# Side-chain swaps in a minibinder against a putative pre-16S rRNA nuclease

The target was a putative pre-16S rRNA nuclease from Bifidobacterium.

Target sequence: MVWLGVDLGDARVGLALSDPELTLAHPAGNVRVYGDSFQALDEVIDVIEDESVEHVVIGLPLMLDGTEGKSAKKARRWASNLTTRIQRLIDDGEIALDRVPRVTLLDERLTTVSAHRQLQEAQISGRKHRPIVDQQSAVVILQSALDGRG

Starting binder, 63 residues: MSKETKELQRIFHKKFLIKHKAKVKEIENDKSLSKKEREKKLKYYDNQLDYVNEFNKEALAIQ

Computed backbone of the complex, before any changes:
């Protein structure tokens, strides 16, 4: 069973997966966003099913003073929609999961995510080697959660 | 931007390499694994390393 890290970006949802022993995070691709990140929800659910993900860690981009701006509120809604959608799929027998995975939000202020997101965003703007860099924030999010286990 | 951010990436990657090497060594030394199980596990972490190394190379090449 593995954990999934999620970075909700404007253009892409970045993904990272753990190894089965919950030691290391690695890049796991991205999902393109058309409009907002909620359309990407079903594609992320496919990854959750395919990898038998038991825990989803979503980055929570709080403002430095701890208040929630637009991005943080979007992350909370996305997490809630993820949970609700998976439960409905389970109830309808449309997904090969026994239960909804645990979903947590990771306070990004306590990590190096903002610095790595700047690197990621610079690559997107510069259009150099974009596909692989798009996942760095997700890797940092997930690795921080894995390191916090113990 | 890029100098400080690149340094954070180098540190992050170095920590990854240390953990990855330790995991591979653990698998190589695990007497409970059959030969086929060991080869499958080693291949998993080899593929993971290849992907992460390519990411690091591209991240550090950003101008």
């Amino acid at each position: 069973m593995v954990w999934l890290g999620v970075d909700l970006g404007d253009a892409r949802v970045g993904l990272a997966l753990s190894d089965p022993e919950l030691t290391l995070a690695h890049p796991a691709g991205n999902v393109r966003v058309y409009g907002d990140s909620f359309q990407a929800l079903d594609e992320v659910i496919d990854v959750i099913e395919d990898e038998s993900v038991e825990h989803v860690v979503i980055g929570l981009p709080l403002m430095l003073d701890g208040t929630e701006g637009k991005s943080a509120k979007k992350a909370r809604r996305w997490a809630s929609n993820l949970t609700t959608r998976i439960q409905r799929l389970i109830d309808d027998g449309e997904i090969a999961l026994d239960r909804v995975p645990r979903v947590t939000l990771l306070d990004e202020r306590l990590t190096t995510v903002s610095a790595h997101r700047q690197l990621q965003e610079a690559q997107i703007s510069g259009r150099k080697h974009r596909p692989i860099v798009d996942q760095q924030s997700a890797v940092v999010i997930l690795q921080s959660a894995l390191d916090g286990r113990g | 931007m890029s100098k400080e951010t690149k340094e954070l990436q180098r540190i992050f990657h170095k920590k990854f390499l240390i953990k990855h090497k330790a995991k591979v060594k653990e698998i190589e030394n695990d007497k409970s694994l059959s030969k086929k199980e060991r080869e499958k596990k080693l291949k998993y972490y080899d593929n993971q390393l290849d992907y992460v190394n390519e990411f690091n190379k591209e991240a550090l090449a950003i101008q």

All structures and outcomes here were predicted by a model rather than measured, and real binding may differ.

## The binder's two helices

Trial 1 made Q9->F/F55->L, one swap in each helix. The starting design had no reliable placement on the target, so neither old residue had assignable contacts. The variant far outperformed it in silico and became the baseline. F9 lay against target I132, V133 and Q136, and L55 against target P27. A phenyl ring plausibly suited that largely nonpolar patch better than glutamine, although the swaps were not separated.

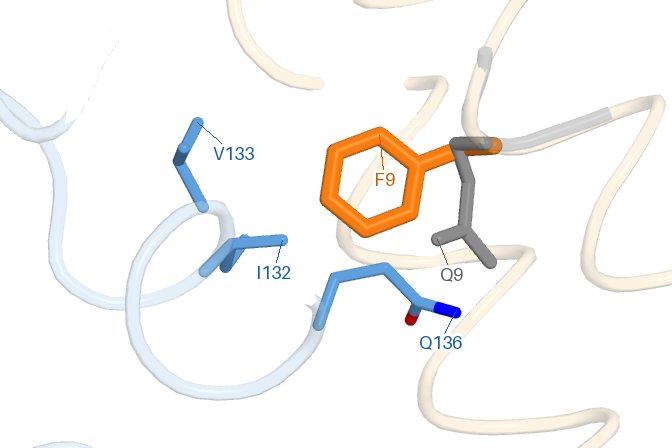
Q9->F beside target I132, V133 and Q136, with the old side chain gray, the new one orange and target residues blue. Each close-up shows one of several predicted models, with close polar atoms joined by dashes; a bond that most other predictions lack is treated as absent in the text.

Trial 2 tried K19->Q/I62->L. K19 had touched target L24 and Q143 and formed a salt bridge with D147, while I62, in the binder's tail, met target I132. The pair was far inferior by the score, and the binder could no longer be placed with confidence. Losing the charge pair seemed a likelier cause than the conservative tail swap.

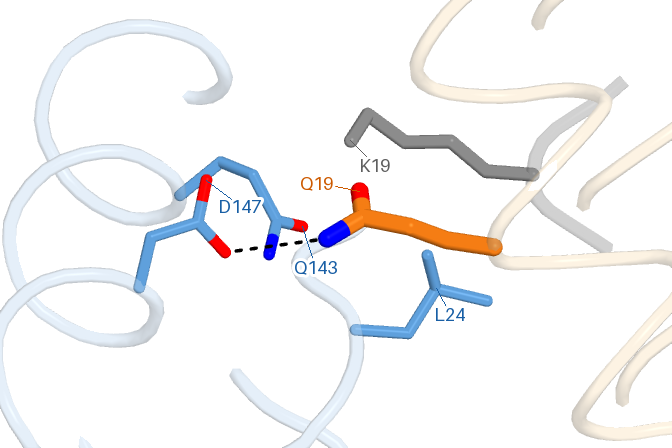
K19->Q with target L24, Q143 and D147.

In trial 3, H20->Y replaced a helix 1 histidine that rested on target L24. It underperformed badly in silico. Y20 only grazed L24, and binder Y51 lost its hydrogen bond to the backbone of target P27. The larger ring may have fitted poorly enough to disturb the other helix too.

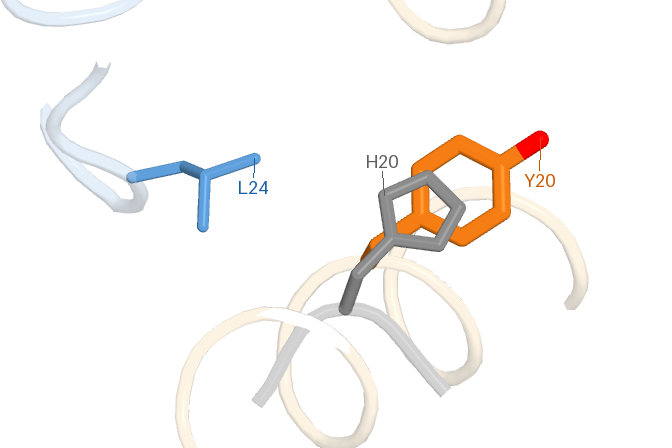
H20->Y next to target L24.

Trial 4 combined L8->I/I62->W. L8, in helix 1, had just brushed target L119, and I62 had leaned on target I132. The result was inferior by the score. I8 reached target H116 and L119, while W62 lay along target K128, H129 and R130. Trading a nonpolar partner for this polar stretch may have outweighed the gains at position 8.

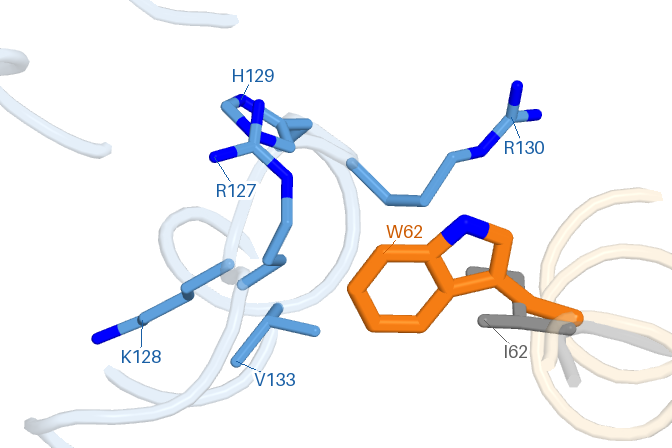
I62->W among target R127, K128, H129, R130 and V133.

## The face of helix 1

Trial 5 made L8->W alone, enlarging the leucine that skimmed target L119. This variant was far inferior to the baseline by the score. The binder adopted a different pose, with W8 against target L64, A115 and Q118, suggesting that the existing arrangement could not accommodate an indole ring.

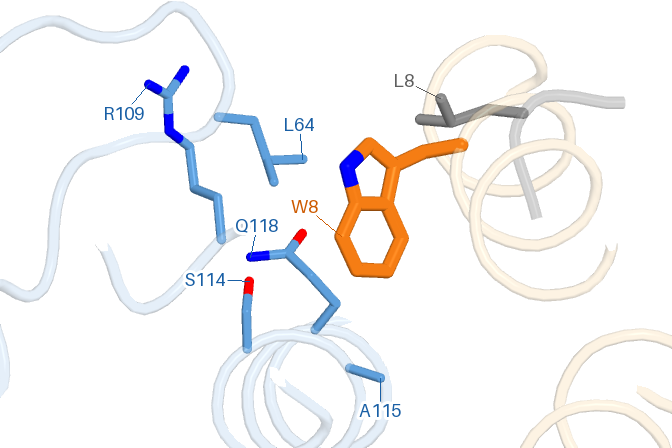
L8->W with target L64, R109, S114, A115 and Q118.

Trial 6 introduced T5->Y where threonine had made no consistent target contact. It underperformed in silico. Y5 spread across target H116, L119, Q120, Q123 and V133, but binder F9 lost target I132, and binder F12 lost target L119 and Q136. The ring apparently gained its contacts at its neighbours' expense.

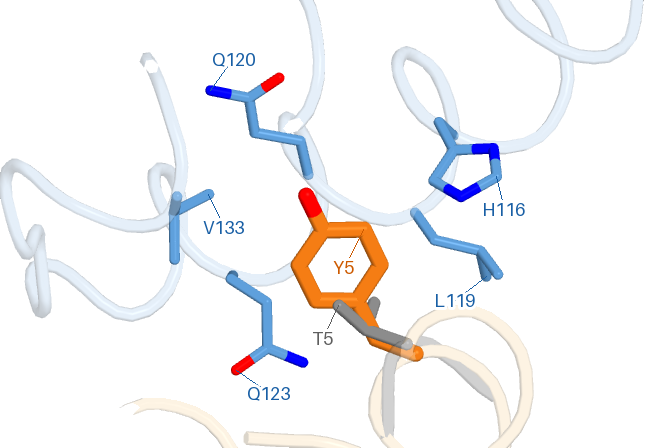
T5->Y amid target H116, L119, Q120, Q123 and V133.

Trial 7 paired F16->Y/K41->H. F16 had sat against target L24, and K41, in helix 2, had formed a salt bridge with target E21. The variant underperformed by a wide margin in silico, and no dependable pose emerged. Either burying a hydroxyl or replacing the cation with a mostly neutral histidine could have been responsible.

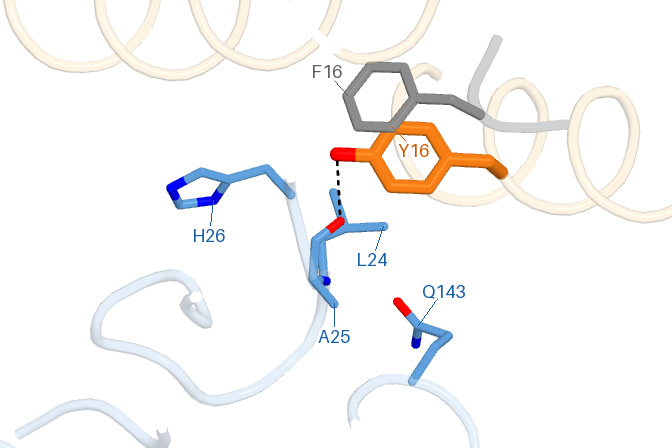
F16->Y near target L24, A25, H26 and Q143.

Trial 8 made F9->Y/F12->K/K15->D. F9 had covered target I132, V133 and Q136, F12 had touched target L119, Q136 and V140, and K15 had no regular partner. The combination was far inferior by the score and left the binder's placement uncertain. Making two contacting rings' positions more polar at once may have cost too much, but no single swap could be blamed.

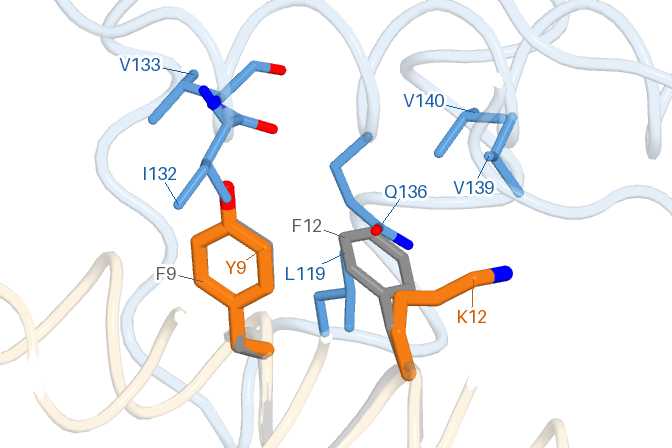
F9->Y/F12->K with target L119, I132, V133, Q136, V139 and V140.

In trial 9, F12->E put an acid in place of the ring that contacted target L119, Q136 and V140. It outperformed the baseline in silico and was carried forward. E12 only lightly touched target T112, H116, Q136 and V140, but the pose shifted, bringing binder T5 onto target L119 and binder L55 onto target I132. Removing bulk may have let the helices settle differently, since the glutamate's own contacts explained little.

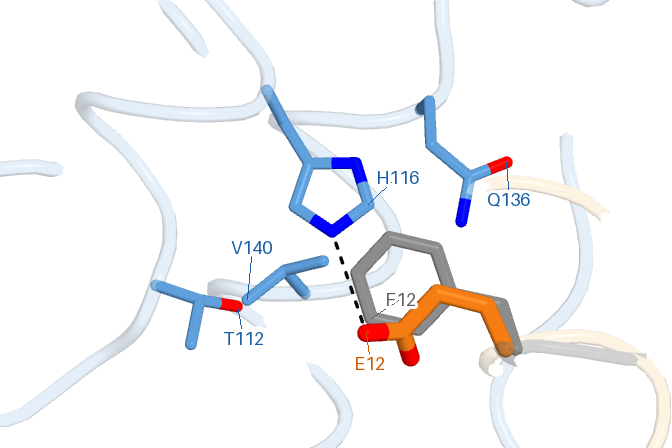
F12->E facing target T112, H116, Q136 and V140.

## Contacts spanning both helices

Trial 10 tried T5->S/F16->L/Y51->E. T5 had touched target L119 and F16 target L24, while Y51 lay on target H26 and P27 and hydrogen-bonded to the latter's backbone. The variant was about level by the score and was not kept. S5 made only glancing contacts, L16 turned to target V139 and Q143, and E51 retained P27 without the hydrogen bond. Gains and losses may have cancelled.

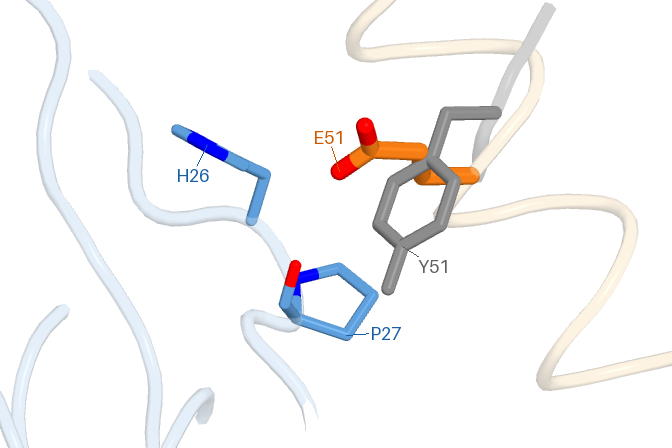
Y51->E beside target H26 and P27.

Trial 11 combined L8->K/K19->Q/L55->Y. L8 now rested on target H116, K19 paired with target D147, and L55 spanned target P27 and I132. The variant underperformed heavily in silico, with no trustworthy pose. Its sharing K19->Q with trial 2 pointed again to the salt bridge, without isolating it.

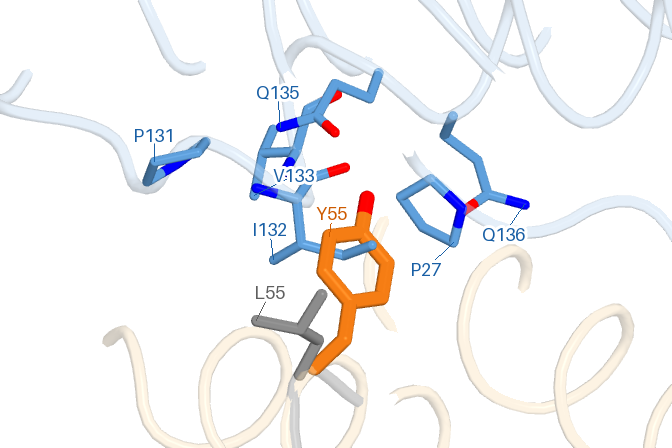
L55->Y with target P27, P131, I132, V133, Q135 and Q136.

Trial 12 made T5->K/L8->I/Y45->F. T5 and L8 had met target L119 and H116, respectively; Y45, in helix 2, had touched target L24 and hydrogen-bonded to target D19. By the score this was far inferior, and the model could not settle on a placement. Phenylalanine lacks the hydroxyl for that bond, a plausible cause, though the other swaps may have contributed.

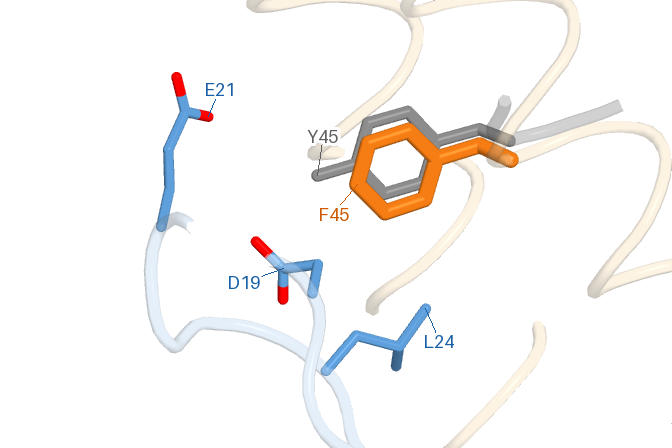
Y45->F near target D19, E21 and L24.

## The first turns of helix 1

Trial 13 returned to L8->W, replacing the leucine on target H116 in a binder that now carried E12. It far outperformed the baseline in silico and took its place. W8 hydrogen-bonded to target T112 and nestled against V113, H116, Q136 and S137, while binder F9 regained target I132. Only position 12 distinguished this variant from that of trial 5, so removing the phenyl ring had probably opened room for the indole one helical turn away.

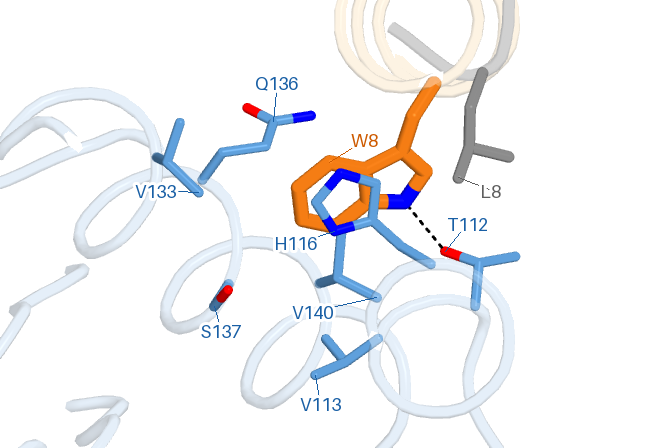
L8->W among target T112, V113, H116, V133, Q136, S137 and V140.

Trial 14 tested T5->S on a threonine that now touched and hydrogen-bonded to target H116. The two designs were comparable in silico, and T5 stayed. Serine preserved both interactions, suggesting that the methyl group added little.

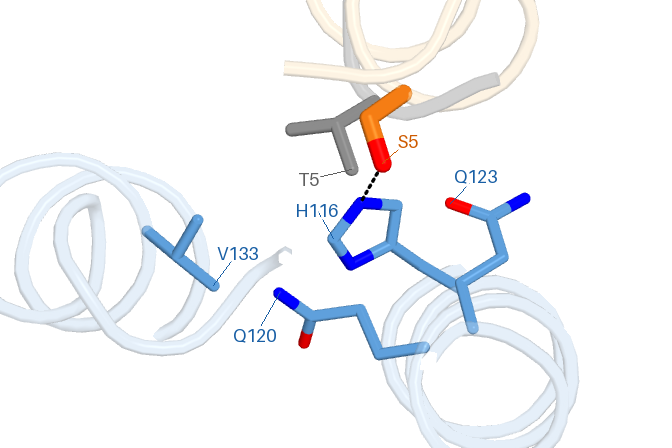
T5->S with target H116, Q120, Q123 and V133.

## Helix 2 and the chain ends

In trial 15, K41->R exchanged the lysine paired with target E21 for another cation. The score was essentially unchanged, and K41 remained. Arginine kept the salt bridge and also lay against E21, so charge probably mattered more than shape.

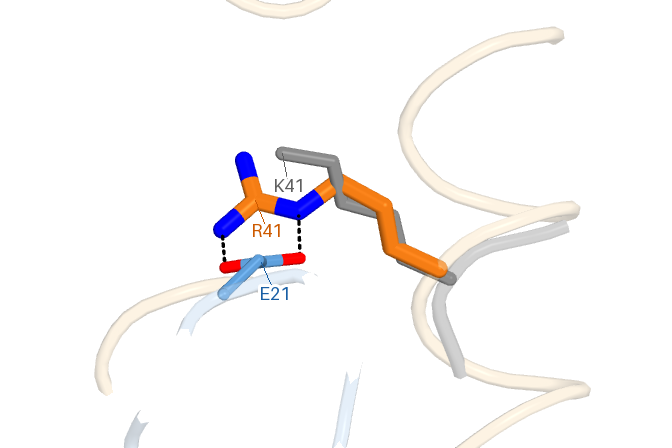
K41->R opposite target E21.

Trial 16 made Q48->L/L55->F/I62->L. Q48 had hydrogen-bonded to target H26 and the backbone of L24, L55 had touched target P27 and I132, and I62 had met target R130. The variant was superior by the score and became the baseline. L48 stayed against L24 and H26 without hydrogen bonds, the restored F55 added target Q135 and Q136, and L62 kept R130. The ring's broader coverage may have helped, but the gain belonged to the set.

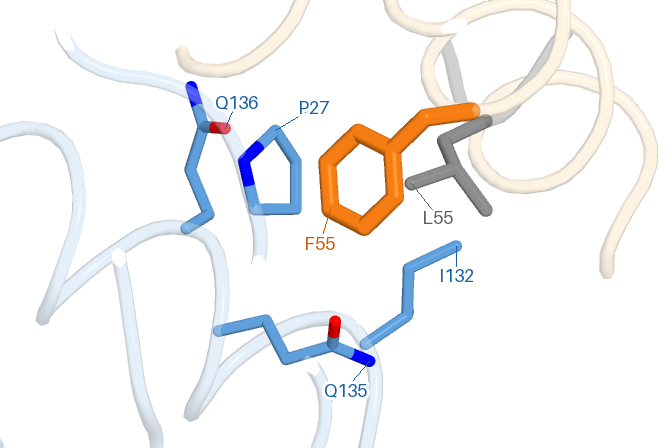
L55->F beside target P27, I132, Q135 and Q136.

Trial 17 tried M1->Y at the binder's N-terminus, where methionine lay against target R130. It underperformed in silico. Y1 touched R130 and target V133, but binder L62 and Q63 both lost their hold on R130. The ring may have competed with the binder's tail for that arginine.

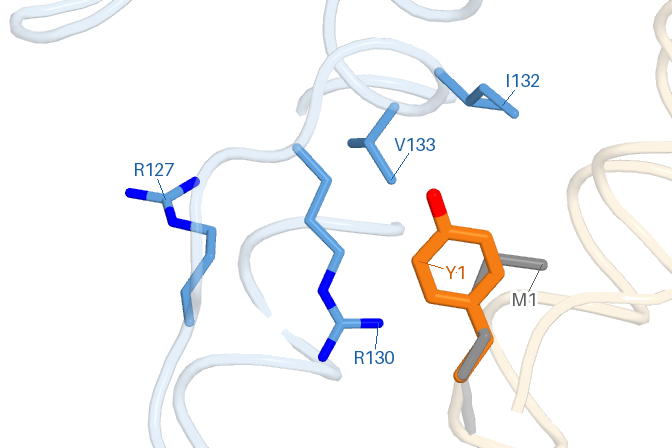
M1->Y with target R127, R130, I132 and V133.

Trial 18 applied L48->M to the leucine on target L24 and H26. It roughly tied with the baseline by the score and was not adopted. Methionine kept both partners and added target D19, suggesting that either nonpolar chain could fill this site.

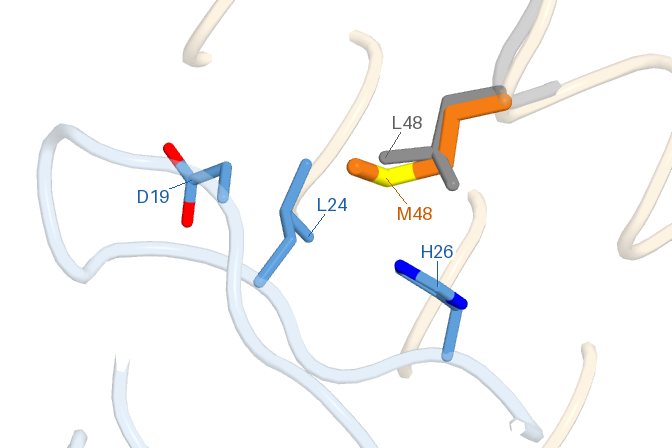
L48->M near target D19, L24 and H26.

Trial 19 combined W8->L/Y45->N/E58->Y. W8 had hydrogen-bonded to target T112 and filled the space by V113, H116, Q136, S137 and V140. Y45 had engaged target D19 and L24, and E58 had touched target I132. The variant was far inferior by the score and had no credible pose. Shrinking two aromatics that both packed and donated hydrogen bonds was a likely cause, though the part played by Y58 remained unknown.

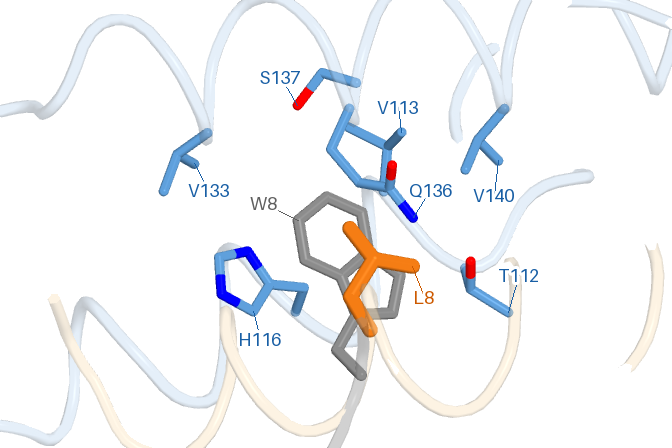
W8->L amid target T112, V113, H116, V133, Q136, S137 and V140.

## The whole interface

The best design came from trial 16 and far outperformed the start in silico. It carried L8->W/Q9->F/F12->E/Q48->L/I62->L, with position 55 back at phenylalanine, and its interface was predicted with confidence.

Final binder: MSKETKEWFRIEHKKFLIKHKAKVKEIENDKSLSKKEREKKLKYYDNLLDYVNEFNKEALALQ

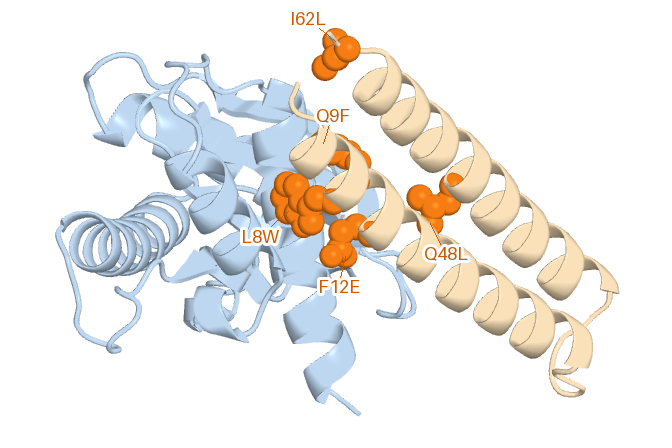
The final complex, with the target pale blue, the binder pale orange and side chains that differ from the start as orange spheres.

Against the target's helices, the predictions favored aromatics at binder positions 8 and 9: tryptophan hydrogen-bonding to target T112, and phenylalanine covering target I132 and V133. The tryptophan helped with glutamate at binder position 12 and hurt with phenylalanine there. On helix 2, the preferred design placed a nonpolar chain at 48, over target L24 and H26, and phenylalanine at 55, between target P27 and I132.

Around target L24, the predictions favored keeping binder H20, the Y45 hydroxyl directed at target D19, and positive charges at binder 19 and 41 facing target D147 and E21, although the evidence for the hydroxyl and charges came mostly from combined swaps. Binder position 5 suited a small hydroxyl side chain. The swaps to avoid were tyrosines at binder 1, 5 or 20, each of which cost modelled contacts elsewhere in the interface.